# A nanobody against general transcription factor II-I repeat domain-containing protein 1

The starting design is a nanobody that lays its CDR2 and CDR3 loops across a mostly loop-built surface of general transcription factor II-I repeat domain-containing protein 1. Nobody has measured binding here: all structures and outcomes are computed predictions.

Target sequence: GSSGSSGLREQVQDLFNKKYGEALGIKYPVQVPYKRIKSNPGSVIIEGLPPGIPFRKPCTFGSQNLERILAVADKIKFTVTRPFQGLIPKPDESGPSSG

Starting design: QVQLVESGGGLVQTGGSLRLSCAASGRTDSLKTMGWFRQAPGKEREFVSSILWIDGNAFYANSVKGRFTISRDNAKNTVYLQMNSLKAEDTAVYYCAASSRFLIGDDLEDEYDYWGQGTQVTVSS

Computed backbone of the complex, before any changes:
């Protein structure tokens, strides 16, 4: 089935991306910028992880830790403390209304 | 597999305009983000602009915002980069890139799965 660490890894990946999107005010999952966070500690604050589990890319965890993360999914919260330089939305240009 | 083909590069005078196109083909239904990067001689490749396929939200490097506009044509799986008020420092090979993930930010180059071969833009004074 999908209970192997590969499937759990995807589920945690989706969870983190969803929570990161929420922290940006975005209604869809957004790729967590792991490289930038590692280089800029404190730029994104992650709360609610199980005791003893550091924030890391999901591919670095074994299945036991992945399961523990999923078990507390509703407690996980991302907070962005420093906006990234490329995050400047396009001015009000309504591209989707008619085509 | 996805193929990206850039077009529209060329030679233009300072202050001029140029429009780049990037057409995506193949298994394009999973693409979430398309963007432009550029590399000038002797410099590292740098983020220029990106657009999210779901809602058309666009992002720009500080060096180009207000001058460049990214847009998309969903029916043609094509993105465009309208480059206005061109400067000598805009001279570079411009690369189209695409990802199956929603990418926001300028330090995510390694998250783009597909890359075009590049198109030369040369701005002369």
């Amino acid at each position: 089935g999908s209970s192997g660490s590969s499937g759990l890894r995807e589920q945690v990946q989706d969870l983190f991306n969803k929570k990161y999107g929420e922290a940006l005010g975005i209604k869809y999952p957004v790729q967590v910028p792991y490289k930038r966070i590692k280089s800029n500690p404190g730029s994104v604050i992650i709360e609610g992880l199980p005791p003893g589990i550091p924030f890391r890319k999901p591919c670095t965890f074994g299945s036991q830790n992945l399961e523990r993360i999923l078990a507390v999914a509703d407690k996980i919260k991302f907070t962005v403390t420093r906006p990234f330089q490329g995050l400047i939305p396009k001015p009000d240009e309504s591209g989707p209304s008619s085509g | 597999q996805v193929q990206l083909v850039e077009s529209g590069g060329g030679l233009v005078q300072t202050g001029g305009s140029l429009r780049l196109s990037c057409a995506a083909s193949g298994r394009t239904d999973s693409l979430k983000t398309m963007g432009w990067f550029r590399q000038a001689p002797g410099k590292e490749r740098e983020f220029v602009s990106s657009i999210l396929w779901i809602d058309g939200n666009a992002f720009y490097a500080n060096s180009v915002k207000g001058r460049f506009t990214i847009s998309r044509d969903n029916a043609k799986n094509t993105v465009y980069l309208q480059m206005n008020s061109l400067k000598a420092e805009d001279t570079a090979v411009y690369y189209c890139a695409a990802s199956s993930r929603f990418l926001i930010g300028d330090d995510l180059e390694d998250e783009y799965d597909y890359w075009g071969q590049g198109t030369q833009v040369t701005v002369s004074s």

Numbering is sequential along each chain and follows no antibody scheme. The binder's Leu52, Ile54 and Phe102 gather around target Tyr28, to which binder Asp55 hydrogen-bonds. In CDR3, Phe102 also pairs its backbone with target Gln31, Ile104 rests against target Val30 and Leu87, and Asp106 forms a salt bridge with target Arg36.

Each candidate edits the best binder so far, called the reference, and is compared with it.

## The loops around target Tyr28 and Gln31

The first candidate, L52P/R101K/F102W/I104T, is expected to hurt. It has no reliable placement on the target. Proline may distort CDR2 beside target Tyr28, and threonine offers target Val30 less hydrocarbon, but the edits cannot be judged separately.

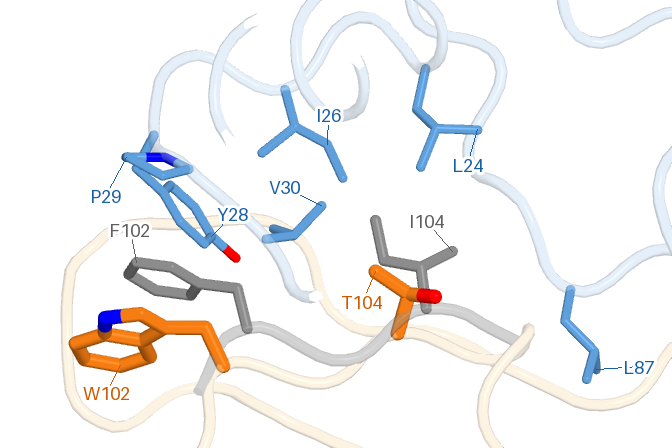
F102W and I104T near target Tyr28, Val30 and Leu87, with old side chains gray, new ones orange and target residues blue. Dashes in these pictures mark polar contacts in a single prediction; only those that persist from model to model count as bonds in the text.

D55E/F102Y/D107E is expected to hurt badly. Although each edit is conservative, the complex becomes uncertain. One possibility is that the longer Glu55 misplaces the carboxylate that hydrogen-bonds to target Tyr28.

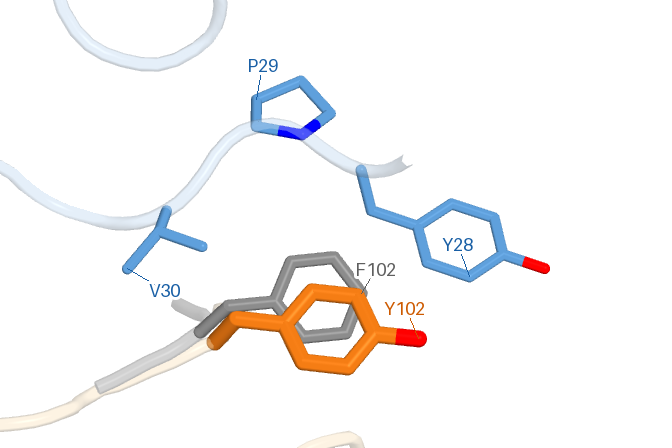
F102Y beside target Tyr28, Pro29 and Val30.

With I54Y/D55Y/A58E/D110W, the expected harm is large. No dependable binding mode emerges. Ile54 and Asp55 both meet target Tyr28 in the reference, so adjacent tyrosines may crowd that ring.

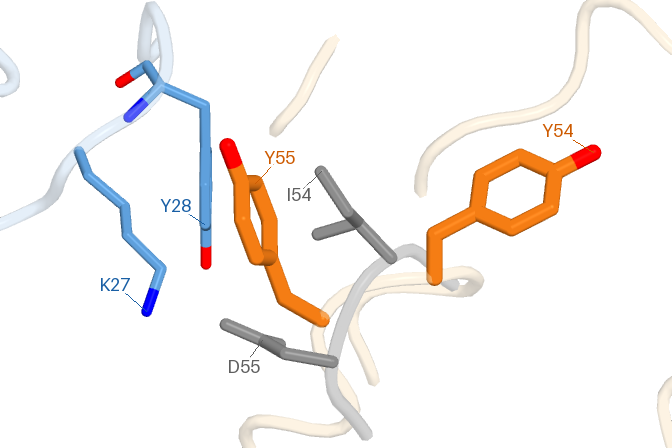
D55Y and I54Y laid onto the reference pose, near target Lys27 and Tyr28.

R101W/D106N/L108K should also hurt greatly. Asparagine lacks the charge for the salt bridge to target Arg36, and lysine puts a charge where leucine covers target Pro33. Either could explain why the binder's position is unresolved, as could tryptophan's bulk.

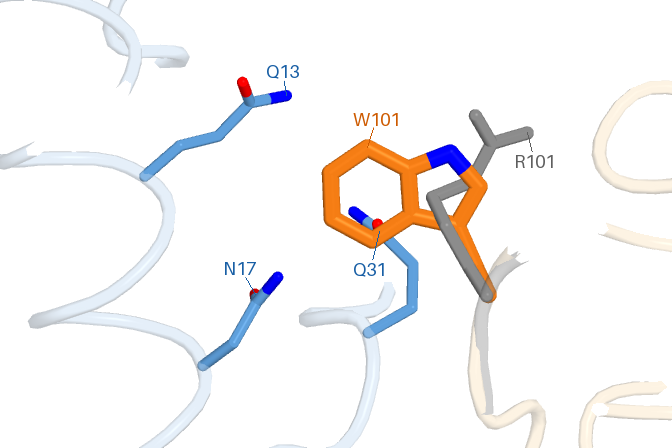
R101W laid onto the reference pose, near target Gln13, Asn17 and Gln31.

Combining I54Y/F102I/I104T is expected to hurt severely. These edits reshape the hydrophobic surface facing target Tyr28, Val30 and Leu87, and no convincing fit remains. The starting design is still the reference.

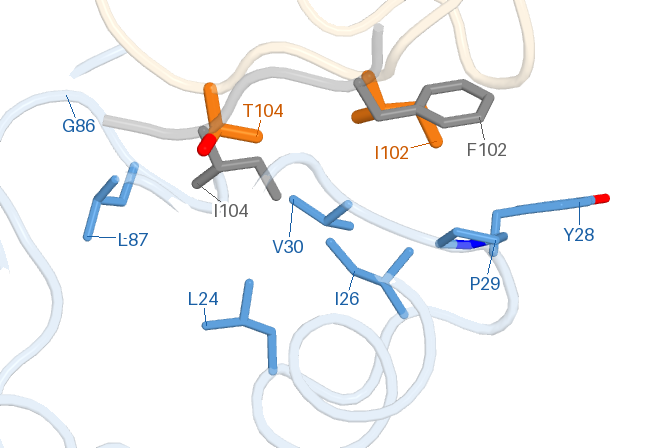
I104T and F102I near target Tyr28, Val30 and Leu87.

On its own, L52I is expected to help, and it enters the reference. Both side chains lie against target Tyr28, so the contacts do not explain the gain. Isoleucine branches closer to the backbone and may steady this part of CDR2.

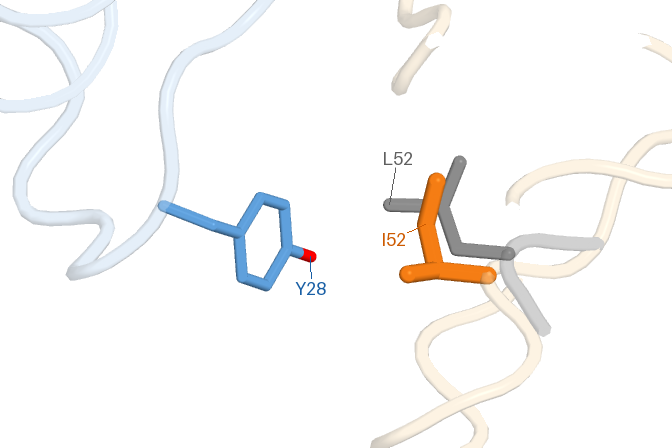
L52I beside target Tyr28.

## CDR3 along target Pro29 to Pro33

The candidate I54V/F102L/L103F/L108D is expected to hurt considerably. Its placement is uncertain. It trims the side chains around target Tyr28, removing a ring that now also reaches Pro29, adds bulk by target Gln31 and brings an acid to the nonpolar target Pro33.

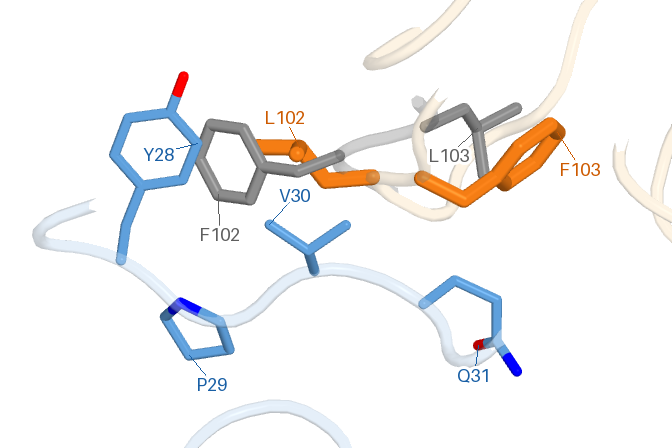
F102L and L103F along target Tyr28 through Gln31.

I104Y alone is expected to hurt sharply. The reference's isoleucine sits against target Val30, whereas the tyrosine version cannot be placed reliably. This hydrophobic spot probably has little room for a long ring with a polar tip.

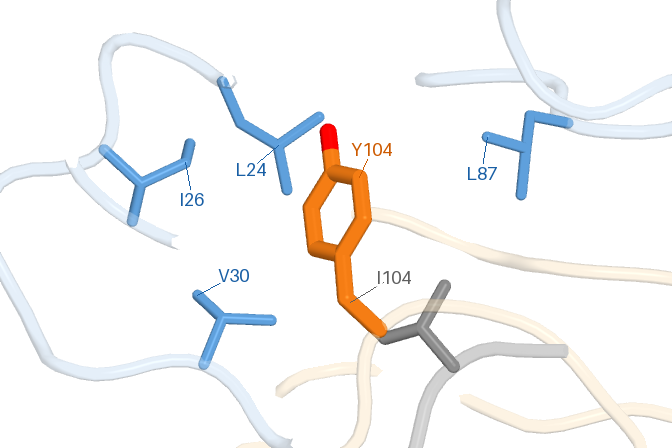
I104Y among target Leu24, Ile26, Val30 and Leu87.

## The target's Phe84 to Lys90 loop and the helix at Arg36

F59M/R101K/D110Y is expected to help and becomes the reference. Where Phe59 meets target Leu87, the flexible methionine also reaches Phe84 and Gly86. Binder Tyr110 leans on target Lys35, replacing the salt bridge Asp110 makes in the previous reference, while binder Asp107 gains one with target Arg36. Lys101 stays at the binder's margin. Broader coverage of the target loop may contribute, though no edit is isolated.

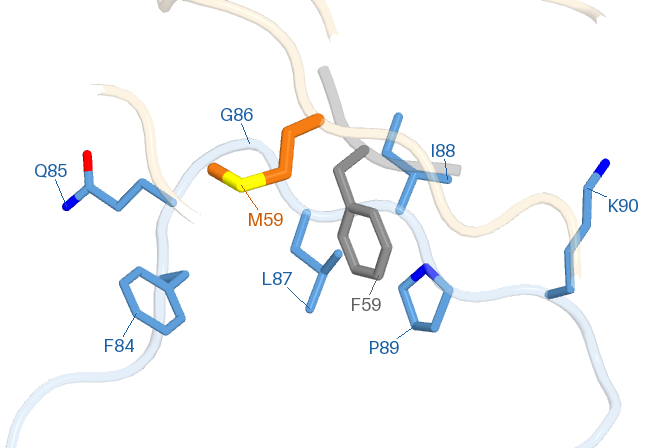
F59M against the target stretch from Phe84 to Lys90.

Substantial harm is expected from G56Y/F102Y/D106Y. Binder Tyr102 preserves the phenylalanine's contacts, and Tyr56 loses glycine's faint touch on target Lys90. Binder Tyr106 spreads over target Arg36, Gln85 and Gly86, hydrogen-bonding to the Gln85 backbone, where aspartate only grazes Arg36. These added contacts leave the setback unexplained.

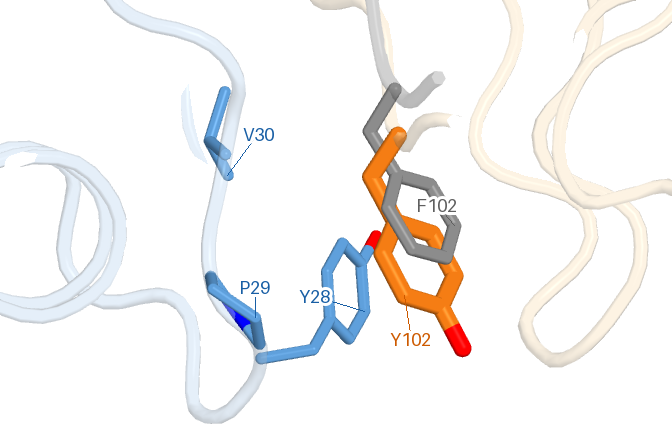
F102Y with target Tyr28, Pro29 and Val30.

Together, G56K/N57L/A58E/F102Y are expected to help, and all are carried forward. Binder Leu57 trades asparagine's contacts with target Pro89 and Lys90 for a hydrophobic one with Leu87. Binder Glu58 keeps the backbone pairing with target Ile88 and now also nestles against it. Lys56 and Tyr102 change little in the binder's contacts, and Met59 lets go of target Gly86. A closer CDR2 fit is a plausible cause, and Tyr102 is evidently tolerated in this company.

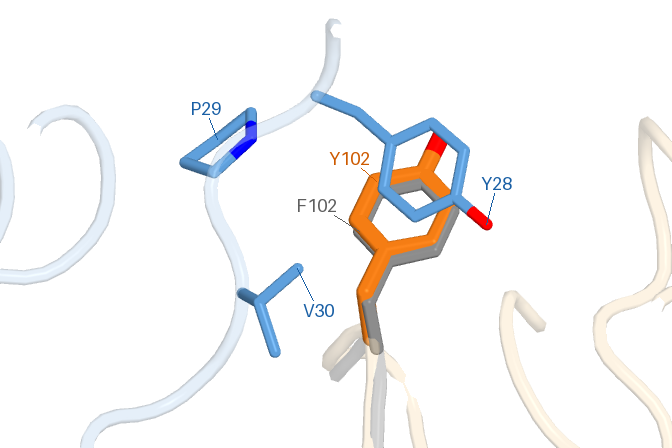
F102Y next to target Tyr28, Pro29 and Val30.

## Across the CDR2 and CDR3 surface

Y102L/D106L/E111H is expected to hurt a great deal. The binder has no settled position. The edits remove the ring covering target Tyr28 and Pro29, along with acidic side chains lying against target Phe84 and Gln31, and any of these losses could matter.

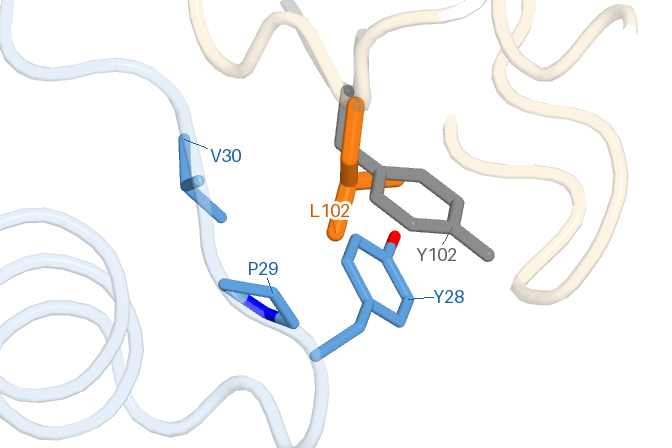
Y102L laid onto the reference pose, by target Tyr28, Pro29 and Val30.

D55N/E58T/M59F should hurt markedly. Binder Asn55 still hydrogen-bonds to target Tyr28, but the binder shifts, losing backbone hydrogen bonds involving target Lys90, Ile88, Gln85 and Arg36. Binder Phe59 meets target Leu87 and Ile88 but misses Phe84. CDR2 appears to slip out of alignment with the target loop.

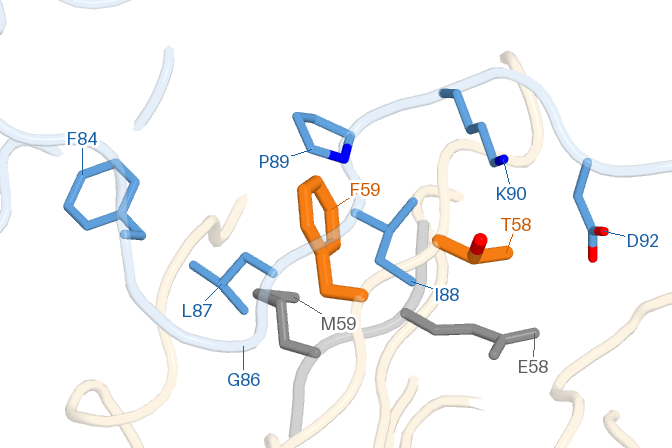
M59F and E58T near target Phe84, Leu87, Ile88 and Lys90.

For D55H/E58Q/G105Y/E111M, the expected damage is heavy. Binder Tyr105 reaches target Tyr20, Pro33, Arg36 and Phe84, far beyond glycine's light touch, and new salt bridges form elsewhere. Yet the binder moves: its residues 55 and 58 disengage, and its Tyr60 loses backbone pairing with target Gly86. The CDR3 gains seem to come at CDR2's expense.

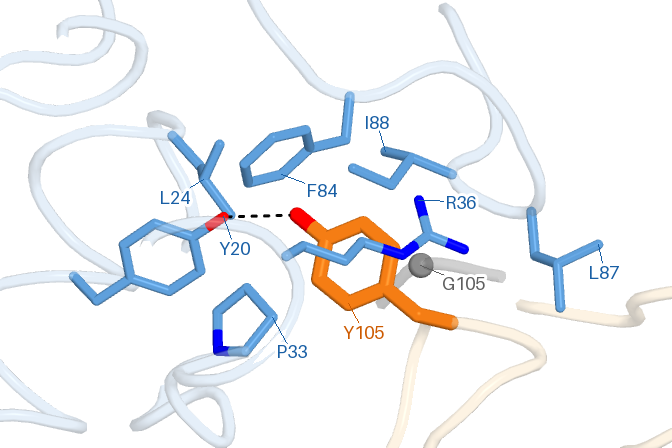
G105Y among target Tyr20, Pro33, Arg36 and Phe84.

D55N/I104F/Y110E is expected to hurt strongly. No trustworthy arrangement results, even though glutamate could in principle pair with target Lys35. As with I104Y, a ring may be too bulky where isoleucine fits against target Val30 and Leu87.

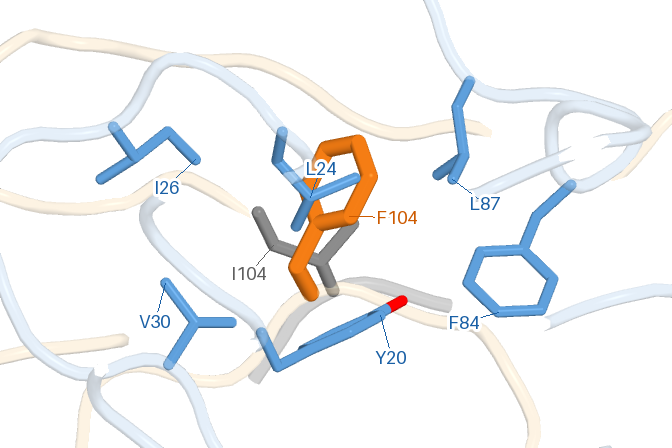
I104F near target Leu24, Val30, Phe84 and Leu87.

The edits K56Y/Y102F/E111Y are expected to hurt badly. The docking becomes unclear. Since earlier references accommodate Phe102, suspicion falls more on the new tyrosines, near target Lys90 and Gln31.

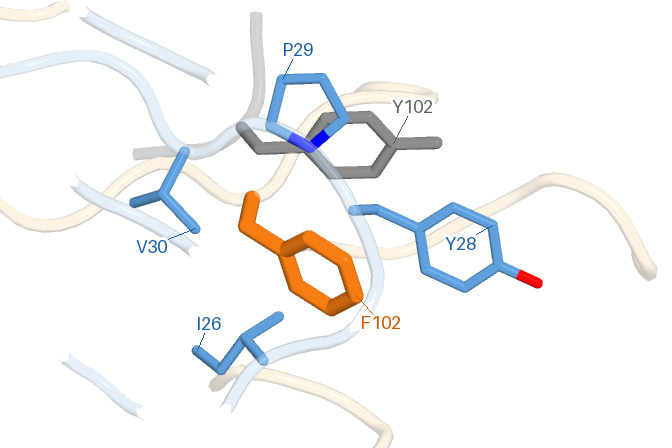
Y102F beside target Ile26, Tyr28, Pro29 and Val30.

Severe harm is expected with E58I/G105Y/E111L. Binder Tyr105 again hydrogen-bonds to target Tyr20, and Leu111 retains contact with target Gln31, but the binder shifts and loses backbone pairing with target Ile88 and Gly86. The repeated pattern suggests that Tyr105 levers CDR2 away, although both candidates also alter positions 58 and 111.

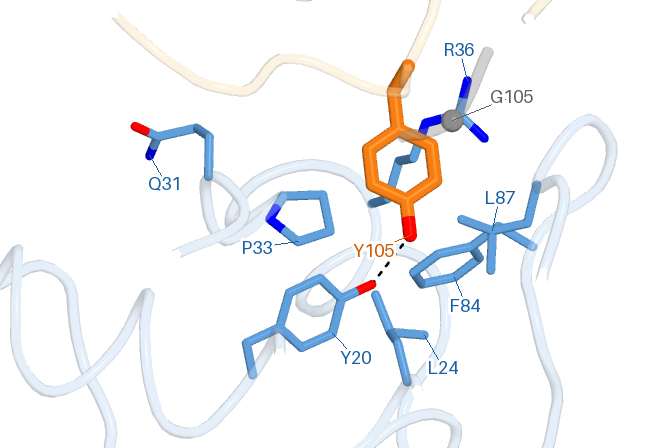
G105Y near target Tyr20, Pro33, Arg36 and Phe84.

I52V/E58I/Y102G/G105A is expected to hurt greatly. The binder's location is left in doubt. Glycine removes the ring over target Tyr28 and Pro29 and may loosen CDR3, while valine offers that same Tyr28 less surface.

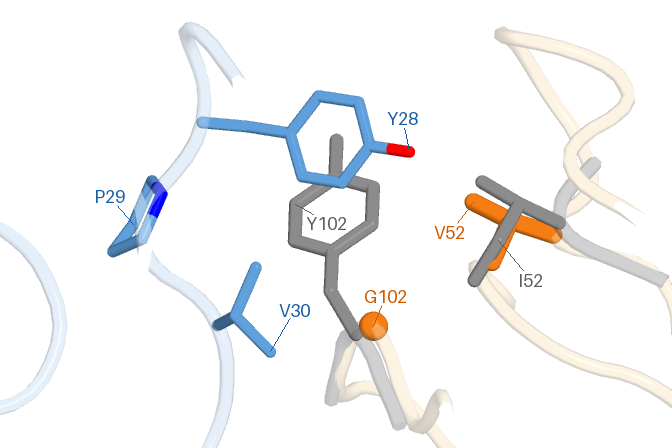
Y102G and I52V laid onto the reference pose, by target Tyr28, Pro29 and Val30.

## The whole interface

The best design carries L52I/G56K/N57L/A58E/F59M/R101K/F102Y/D110Y. Relative to the start, these edits are expected to help greatly, and the interface is predicted with confidence.

Final design: QVQLVESGGGLVQTGGSLRLSCAASGRTDSLKTMGWFRQAPGKEREFVSSIIWIDKLEMYANSVKGRFTISRDNAKNTVYLQMNSLKAEDTAVYYCAASSKYLIGDDLEYEYDYWGQGTQVTVSS

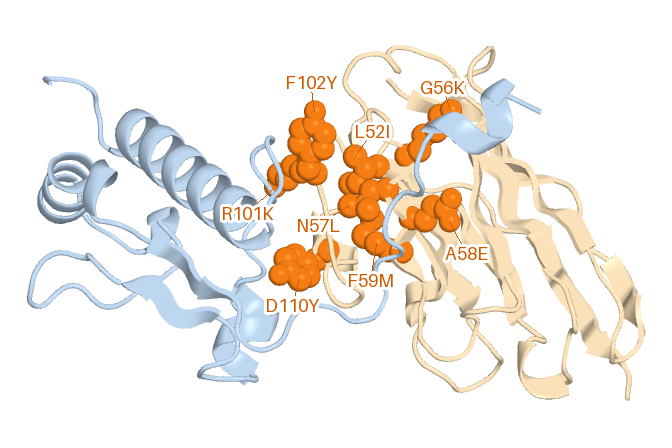
The final complex, with the target pale blue, the binder pale orange and side chains that differ from the start as orange spheres.

The predictions favor a binder that surrounds target Tyr28 with isoleucines at 52 and 54, a hydrogen-bonding aspartate at 55, and tyrosine or phenylalanine at 102. Along the target's Phe84 to Lys90 loop, they favor nonpolar Leu57 and Met59, with the backbones of binder residues 58 and 60 paired to target Ile88 and Gly86. In CDR3, they favor aliphatic Ile104 against target Val30 and Leu87, Leu108 against target Pro33, acidic Asp107 by target Arg36 and Tyr110 along target Lys35.

The clearest thing to avoid is an aromatic ring at binder position 104. Losing the ring at 102, enlarging Gly105, and replacing Asp55 or Glu111 also look unfavorable, though that evidence comes only from combined edits. Extra CDR3 contacts are not predicted to pay when CDR2 loses its backbone pairing with the target.